# Editing an antibody Fv against a PqqD family protein

A tryptophan on the last helix of the target, a PqqD family protein from Bacteroidales, marked the site of this design. Around it, hydrophobic side chains mixed with serines, threonines and acidic residues.

Target: MKIKEGYKIRNIAGEHVIVSIGTLNVNLTKVVSLNPSSVWLWEQLSGTEFDAGRVADLLTEHYEVERPTALADAETWIAQLRKAELIEE

Starting Fv: VH: QVQLVQSGAEVKKPGASVKVSCKGSGYDFTALWIHWVRQAPGQRLEWIGEIHLKSGVTKYNQKFKGRVTLTVDISASTAYMELSSLRSEDTAVYYCARAEGILSPPDFDIWGQGTLVTVSS VL: DVVMTQSPLSLPVTPGEPASISCRSSQSLDSKRGPNEFNWYLQKPGQSPQLLIYGVSNRASGVPDRFSGSGSGTDFTLKISRVEAEDVGVYYCMQARGRRLTFGQGTKVEIK

Here is the predicted structure of the unmutated complex.
Amino acid sequence: MKIKEGYKIRNIAGEHVIVSIGTLNVNLTKVVSLNPSSVWLWEQLSGTEFDAGRVADLLTEHYEVERPTALADAETWIAQLRKAELIEE
Amino acid sequence: QVQLVQSGAEVKKPGASVKVSCKGSGYDFTALWIHWVRQAPGQRLEWIGEIHLKSGVTKYNQKFKGRVTLTVDISASTAYMELSSLRSEDTAVYYCARAEGILSPPDFDIWGQGTLVTVSS
Amino acid sequence: DVVMTQSPLSLPVTPGEPASISCRSSQSLDSKRGPNEFNWYLQKPGQSPQLLIYGVSNRASGVPDRFSGSGSGTDFTLKISRVEAEDVGVYYCMQARGRRLTFGQGTKVEIK
Repeated sequence: MKIKEGYKIRNIAGEHVIVSIGTLNVNLTKVVSLNPSSVWLWEQLSGTEFDAGRVADLLTEHYEVERPTALADAETWIAQLRKAELIEE
Repeated sequence: QVQLVQSGAEVKKPGASVKVSCKGSGYDFTALWIHWVRQAPGQRLEWIGEIHLKSGVTKYNQKFKGRVTLTVDISASTAYMELSSLRSEDTAVYYCARAEGILSPPDFDIWGQGTLVTVSS
Repeated sequence: DVVMTQSPLSLPVTPGEPASISCRSSQSLDSKRGPNEFNWYLQKPGQSPQLLIYGVSNRASGVPDRFSGSGSGTDFTLKISRVEAEDVGVYYCMQARGRRLTFGQGTKVEIK
């Protein structure tokens, strides 16, 4: 899967929000509050092809976390992006 | 409105089990970790464990290993904590709390109202 | 496990006075990404705990600016610049490093 092109992260009133670039005003709000780890994952994976395993690998390499926890968080992050229609399968 | 609503107070005898429910509403229940924390009378808060609601992945405080089981019913938007082989020392208020986001410290922004479990002979 | 030790355990105050609560961890909470695995909670009488400060120094939504947090390593402090009657309750520090959560003993703040 890949993150769709045409979106960027903006800091609005202390909240990291994903916004559409251009005329598309579709479902900006399903990932309204990105915590620092979610922003970091977006920055690492933007422009790449990935799966939940790759996301979990990044989390275990960067954070003090066990792989089962990292995989659960990877699936949550992906599910949030899918719900916001930000994933290209 | 975002809420966690817990089941009612319970009175149990030593050696029994208790199962406390935590029902979420007003948000996407599956995108979260639910943590369980207890407070015995006059004691500090004590972390029991956590469960990822979509995957069912759990982590337990070793103090409770073998006596606690965390589960989830996604269709009912409900998490459960079951504590077995109850002792009088398990008398406490049991809370569920949500933590949102990945790998951040649990920022427990929403707590259930608490469930009093009394263990007496 | 990381042991969290609060001081004082009881803190009687007069409204309008400042208050300060200390929390010490048995090992450093510092990381390459900063000391963001440390929170403060307030439990008002008869209520569930509520998030007060997260990531050492960030106020949770709706928390007045009279509350401030600071610290690093093993030493952390919560300050209330002017205590109000609504601030009574038990204050707990918490650490979450490695997803293995431990709380301090609590500091009971009450009006004398």

All structures and outcomes here were computed, and none was confirmed by experiment. Numbering runs sequentially along each chain, with binder residues marked VH or VL and target residues unprefixed.

In the starting model, CDR-H3 placed VH I102 against that tryptophan, W77, and VH L103 against L59, Y63 and V65. CDR-H1 and CDR-H2 lay along the helix from P68 to T76. Each candidate was built on the best design so far, the incumbent, and compared with it.

## VH S104→N

VH S104, in CDR-H3, only grazed N35 and S37. My read of the prediction was that affinity probably changed little, and the edit was dropped. The asparagine's backbone hydrogen-bonded to S37, its side chain reached the E64 backbone, and VL Y54 met P36. These added contacts brought no clear benefit.

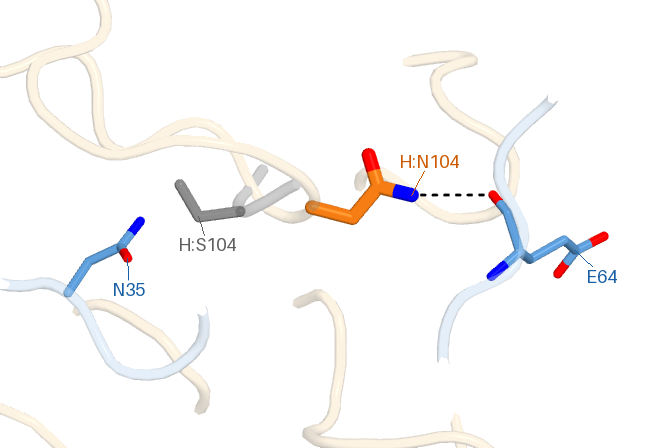
VH S104→N near N35 and E64, with the old side chain gray, the new one orange and target residues blue. Dashes in these pictures mark polar contacts in a single prediction; the discussion ignores those that don't recur across predictions.

## VH D28→W / VH I102→F / VL R33→E / VL R97→S

VH D28 in CDR-H1 had no steady contact, while VH I102 rested against S38, D73 and W77. VL R33 in CDR-L1 touched H62, and VL R97 in CDR-L3 formed a salt bridge with E64.

With these edits, the modelled Fv plausibly bound worse, so the incumbent stayed. No reliable pose emerged. Phenylalanine may have crowded W77, and losing positive charge near E64 may also have hurt.

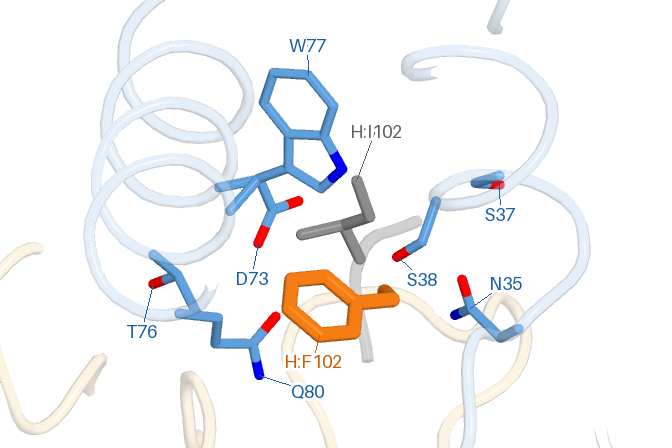
VH I102→F laid onto the earlier pose, near S37, D73 and W77.

## VH A31→Y / VH H52→W / VH V57→W / VH L103→Y

VH A31 in CDR-H1 brushed T76. In CDR-H2, VH H52 touched A72 and hydrogen-bonded to T76, while VH V57 met P68 and A72. VH L103 occupied the L59, Y63 and V65 patch.

Upon these edits, the complex was predicted to form less readily, and the candidate was discarded. Its placement was uncertain, but four larger aromatics may have exceeded the available room.

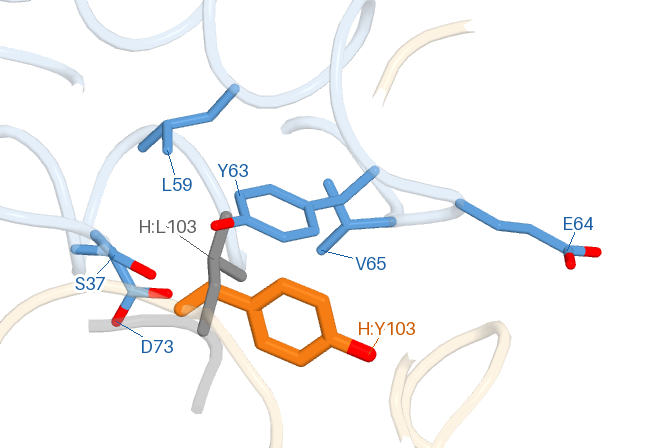
VH L103→Y beside L59, Y63 and V65.

## VH L103→W / VL R97→Y / VL G98→N

Besides its hydrophobic packing, VH L103 hydrogen-bonded through its backbone to D73. In CDR-L3, VL R97 paired with E64, which VL G98 skimmed.

This candidate underperformed the incumbent in predicted binding and was set aside. It had no trustworthy pose, leaving an oversized tryptophan and the removed salt bridge as possible causes.

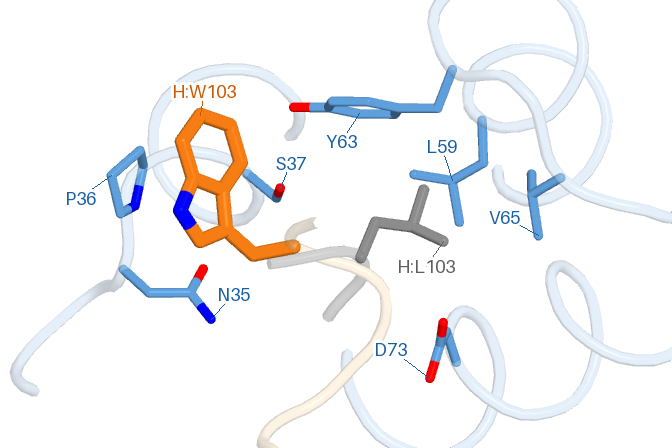
VH L103→W with L59, Y63, V65 and D73.

## VH H52→F / VH E100→T / VH D107→E / VL G34→I

VH H52 contacted A72 and T76. VH E100 and VH D107 in CDR-H3, like VL G34 in CDR-L1, had no consistent partner.

When these edits were applied, predicted binding went up, and the candidate became the incumbent. The pose shifted: VH F52 lay against A72 and E75, and the backbones of VH T100 and VH A31 hydrogen-bonded to Q80 and T76, respectively. VH E107 still lacked a steady contact, and VL I34 brushed E64. VL R33 left H62, and VL R97 lost its salt bridge. A flat hydrophobic ring may have suited the helix surface, and threonine may have eased repulsion from an acidic site, but no edit could take sole credit.

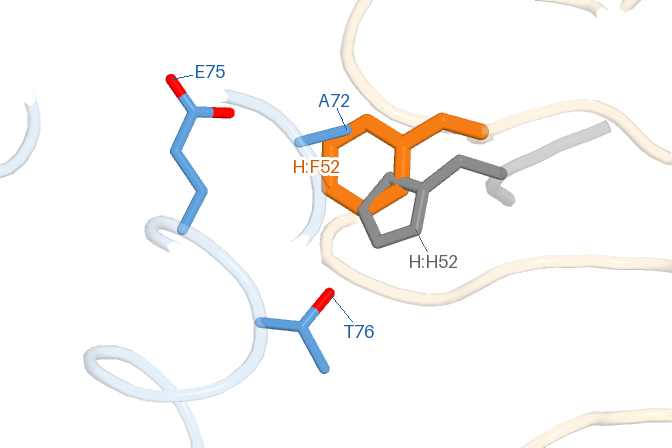
VH H52→F beside A72, E75 and T76.

## VH L32→F

VH L32, in CDR-H1, scarcely reached T76. By the model's reckoning, this candidate was a stronger binder, and it became the incumbent. Phenylalanine packed against T76 and Q80, while VL E37 gained a hydrogen bond to N35. This lone edit earned the credit, probably because the ring covered helix surface that leucine could not.

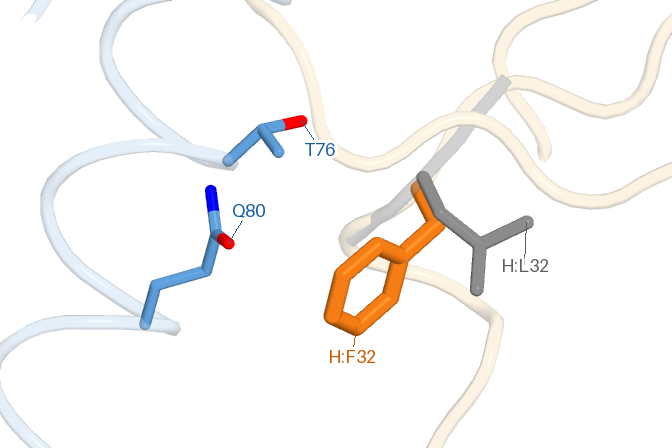
VH L32→F beside T76 and Q80.

## VH T100→E / VH E107→D / VL K32→P / VL E37→Q

The VH T100 backbone bonded to Q80, and VH E107 by now hydrogen-bonded to S33 and N35. In CDR-L1, VL K32 grazed H62 and Y63, while VL E37 bonded to N35 and touched P36.

I read this prediction as a probable large loss in affinity, and the incumbent stood. No dependable pose remained. The shorter aspartate may have fallen short of S33 and N35, though the restored glutamate or either CDR-L1 edit could also have mattered.

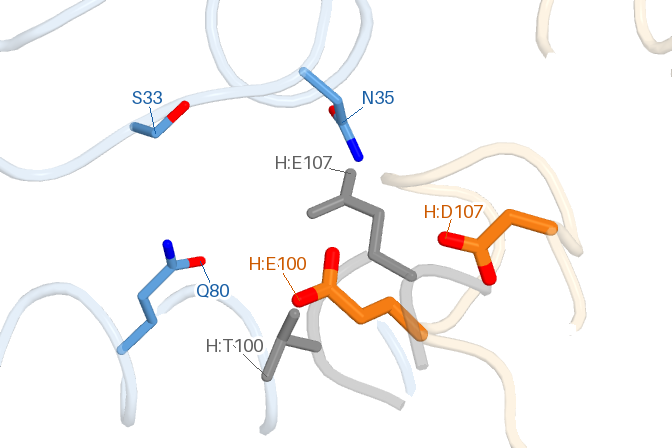
VH T100→E / VH E107→D with S33, N35 and Q80.

## VH W33→Q / VH L103→Y / VL G55→I

VH W33 in CDR-H1 covered T69 and A72 and hydrogen-bonded to D73. VH L103 held its hydrophobic patch and touched S37, while VL G55 in CDR-L2 had no steady partner.

With these edits in place, the modelled Fv plausibly bound far worse and was rejected. It could not be placed with confidence. Removing the indole and forcing a bulkier, hydroxyl-bearing ring into the patch may each have disrupted packing.

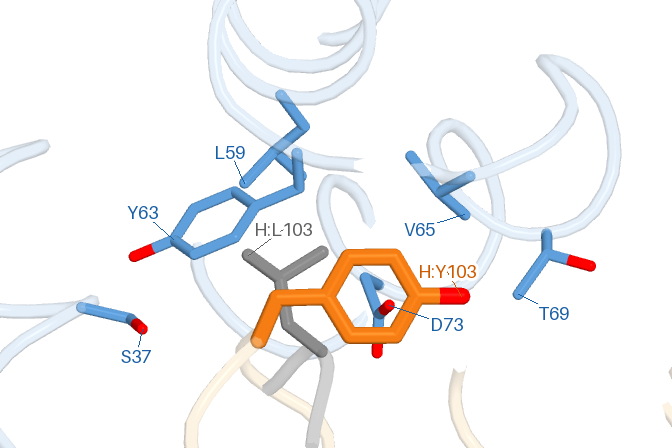
VH L103→Y among S37, L59, Y63 and V65.

## VL K32→N / VL E37→L / VL Y54→W

VL K32 lightly touched H62 and Y63, VL E37 engaged N35 and P36, and the framework residue VL Y54 leaned on L34.

Upon these edits, the complex was expected to form far less readily, and none was kept. The pose was unresolved. Leucine could not replace the glutamate's hydrogen bond, which may have mattered, as may the tryptophan's bulk.

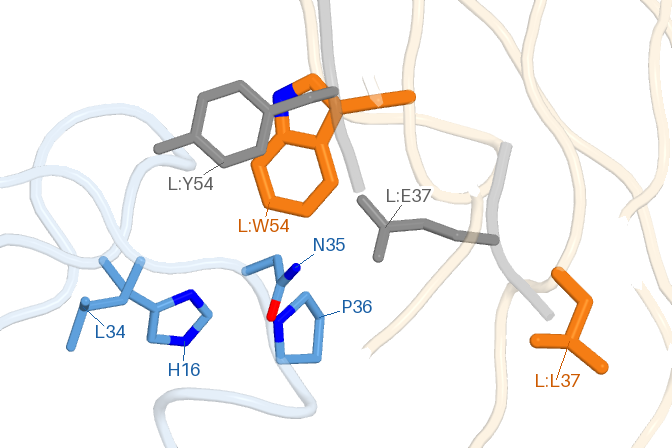
VL Y54→W / VL E37→L near L34, N35 and P36.

## VH F52→Y / VH L53→P / VH I102→V / VL R33→K

VH F52 covered A72 and E75, while its CDR-H2 neighbor VH L53 made no stable contact. VH I102 nestled among S37, S38, L41, D73, T76 and W77. VL R33 hydrogen-bonded to the backbones of E61 and E64.

This candidate roughly matched the incumbent in predicted binding and was not adopted. Tyrosine kept the ring's packing and added a hydrogen bond to E75. Valine retained S37, L41, W77 and a backbone bond to N35, reaching L59 but losing the other packing. Lysine held E64 but not E61, and the VL R59 backbone bonded to E15. The edits may have been individually mild, or their effects may have cancelled.

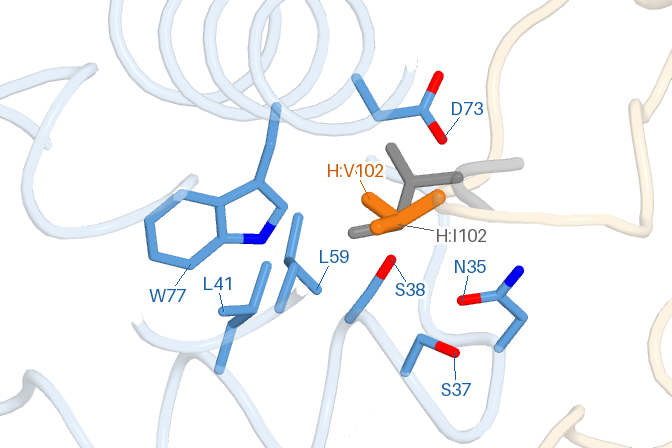
VH I102→V among S37, L41, L59 and W77.

## VH F52→H / VH T100→E / VL R33→K / VL E37→T

VH F52 met A72 and E75, and VH T100 met Q80. VL R33 bonded to E61 and E64, and VL E37 to N35.

With this set applied, computed binding fell sharply, so the incumbent remained. The pose shifted and some starting contacts returned, including VH H52 with T76 and VL R97 with E64. However, VH A31 lost its bond to T76, VH F32 lost its packing, and neither VH E100 nor VL T37 held a partner. VL K33 moved to H62. The restored salt bridge apparently could not offset these losses.

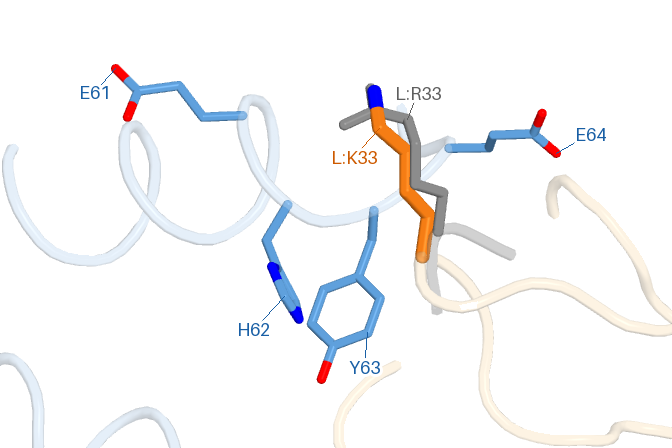
VL R33→K near E61, H62, Y63 and E64.

## VH A31→V / VH L53→P / VL K32→S

The VH A31 backbone bonded to T76, VH L53 had no regular contact, and VL K32 skimmed H62 and Y63.

The model rated this candidate a stronger binder, making it the incumbent. Valine kept the backbone bond and added packing against A79, while the contacts at the other two positions were unchanged. That small hydrophobic addition was a plausible cause, though proline might also have stiffened CDR-H2.

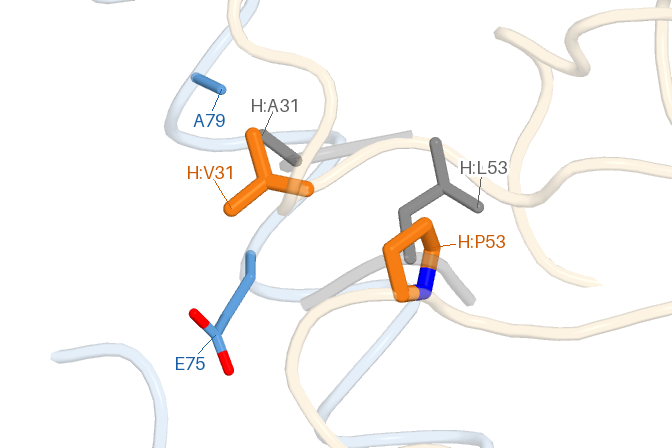
VH A31→V / VH L53→P with E75 and A79.

## VH F52→H / VH K54→R / VL R33→K / VL I34→G

VH F52 rested on A72 and E75, and VH K54 in CDR-H2 formed a salt bridge with E75. VL R33 bonded to the E61 and E64 backbones, while VL I34 grazed E64.

My reading of the computation was a probable steep loss in affinity, and the edits were dropped. Histidine still touched A72 and E75 and bonded to the A72 backbone, but arginine lost the salt bridge. Both edited VL residues merely brushed H62 and Y63, although VL P35 gained P36. Looser contact at E75 and along CDR-L1 may have combined to cause the loss.

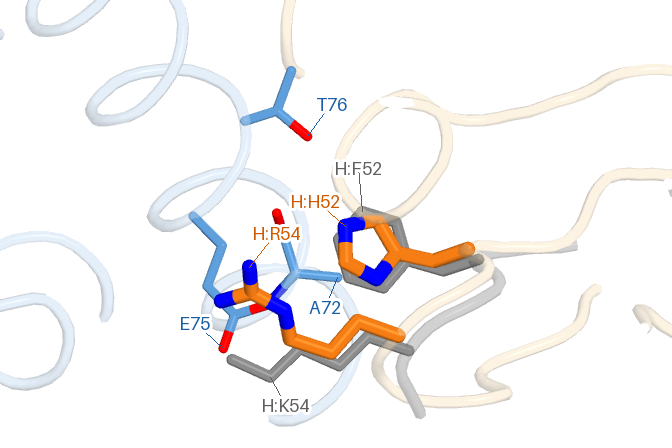
VH F52→H / VH K54→R beside A72, E75 and T76.

## VL R33→K

The VL R33 side chain hydrogen-bonded to the E61 backbone, and its own backbone paired with that of E64. With lysine in place, the modelled Fv plausibly bound about the same, so arginine stayed. Lysine only grazed Y63 and E64. The lost bonds therefore seemed to contribute little, and this edit alone was unlikely to explain the earlier losses.

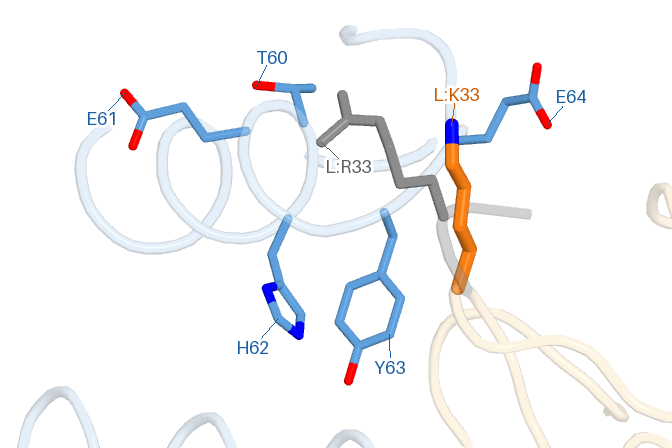
VL R33→K alongside target residues T60 to E64.

## VH F52→I

The VH F52 ring lay across A72 and E75. Upon this edit, the complex was predicted to form far less readily, and phenylalanine was retained. No credible pose emerged. Isoleucine is also hydrophobic, so the position probably depended on shape, with a branched chain a poor substitute for a flat ring.

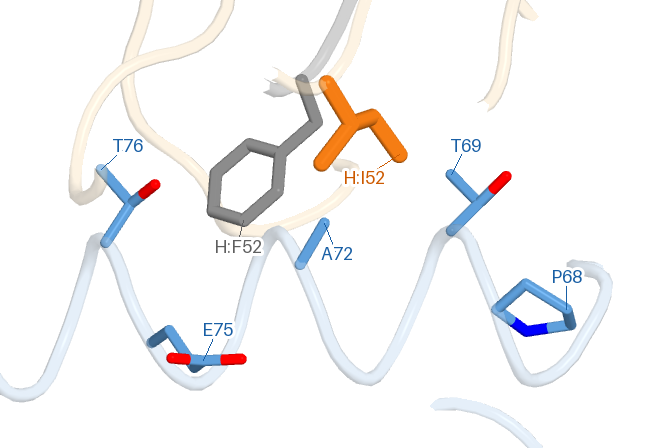
VH F52→I laid onto the earlier pose, near A72, E75 and T76.

## The overall best design

The last incumbent carried VH A31→V / VH L32→F / VH H52→F / VH L53→P / VH E100→T / VH D107→E / VL K32→S / VL G34→I. Its predicted binding was far better than the starting design's, with moderate confidence in the interface.

Final Fv: VH: QVQLVQSGAEVKKPGASVKVSCKGSGYDFTVFWIHWVRQAPGQRLEWIGEIFPKSGVTKYNQKFKGRVTLTVDISASTAYMELSSLRSEDTAVYYCARATGILSPPEFDIWGQGTLVTVSS VL: DVVMTQSPLSLPVTPGEPASISCRSSQSLDSSRIPNEFNWYLQKPGQSPQLLIYGVSNRASGVPDRFSGSGSGTDFTLKISRVEAEDVGVYYCMQARGRRLTFGQGTKVEIK

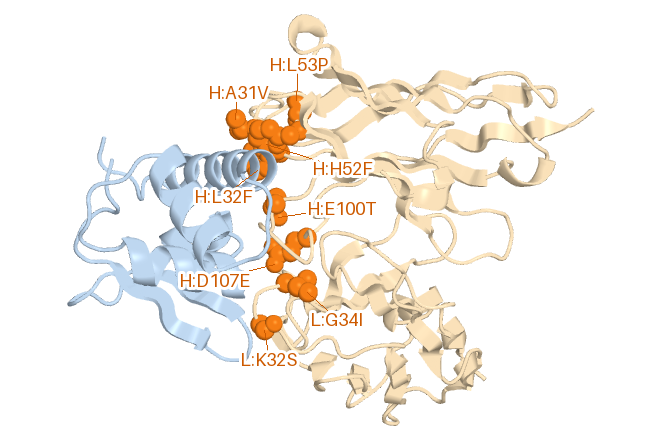
The final complex, with the target pale blue, the binder pale orange and side chains that differ from the start as orange spheres.

## What this target wanted from a binder

The predictions favored aromatic coverage of the helix from P68 to Q80. Single edits supported phenylalanine at VH 32 and VH 52, and tyrosine at VH 52 was tolerated in combination. Evidence from grouped edits also favored tryptophan at VH 33, valine at VH 31, lysine at VH 54 facing E75, and threonine over glutamate at VH 100.

In CDR-H3, the favored designs kept aliphatic side chains, with VH I102 against L41 and W77 and VH L103 against L59, Y63 and V65. Near S33 and N35, they had glutamate at VH 107, tyrosine at VL 54 and glutamate at VL 37, although the last was not among the final contacts. VL 33 accepted arginine or lysine.

The predictions argued against isoleucine at VH 52 and, less directly, against aromatics at VH 102 or VH 103, which were tried only alongside other edits. They favored the pose that covered T76 and Q80, even at the cost of the salt bridge to E64.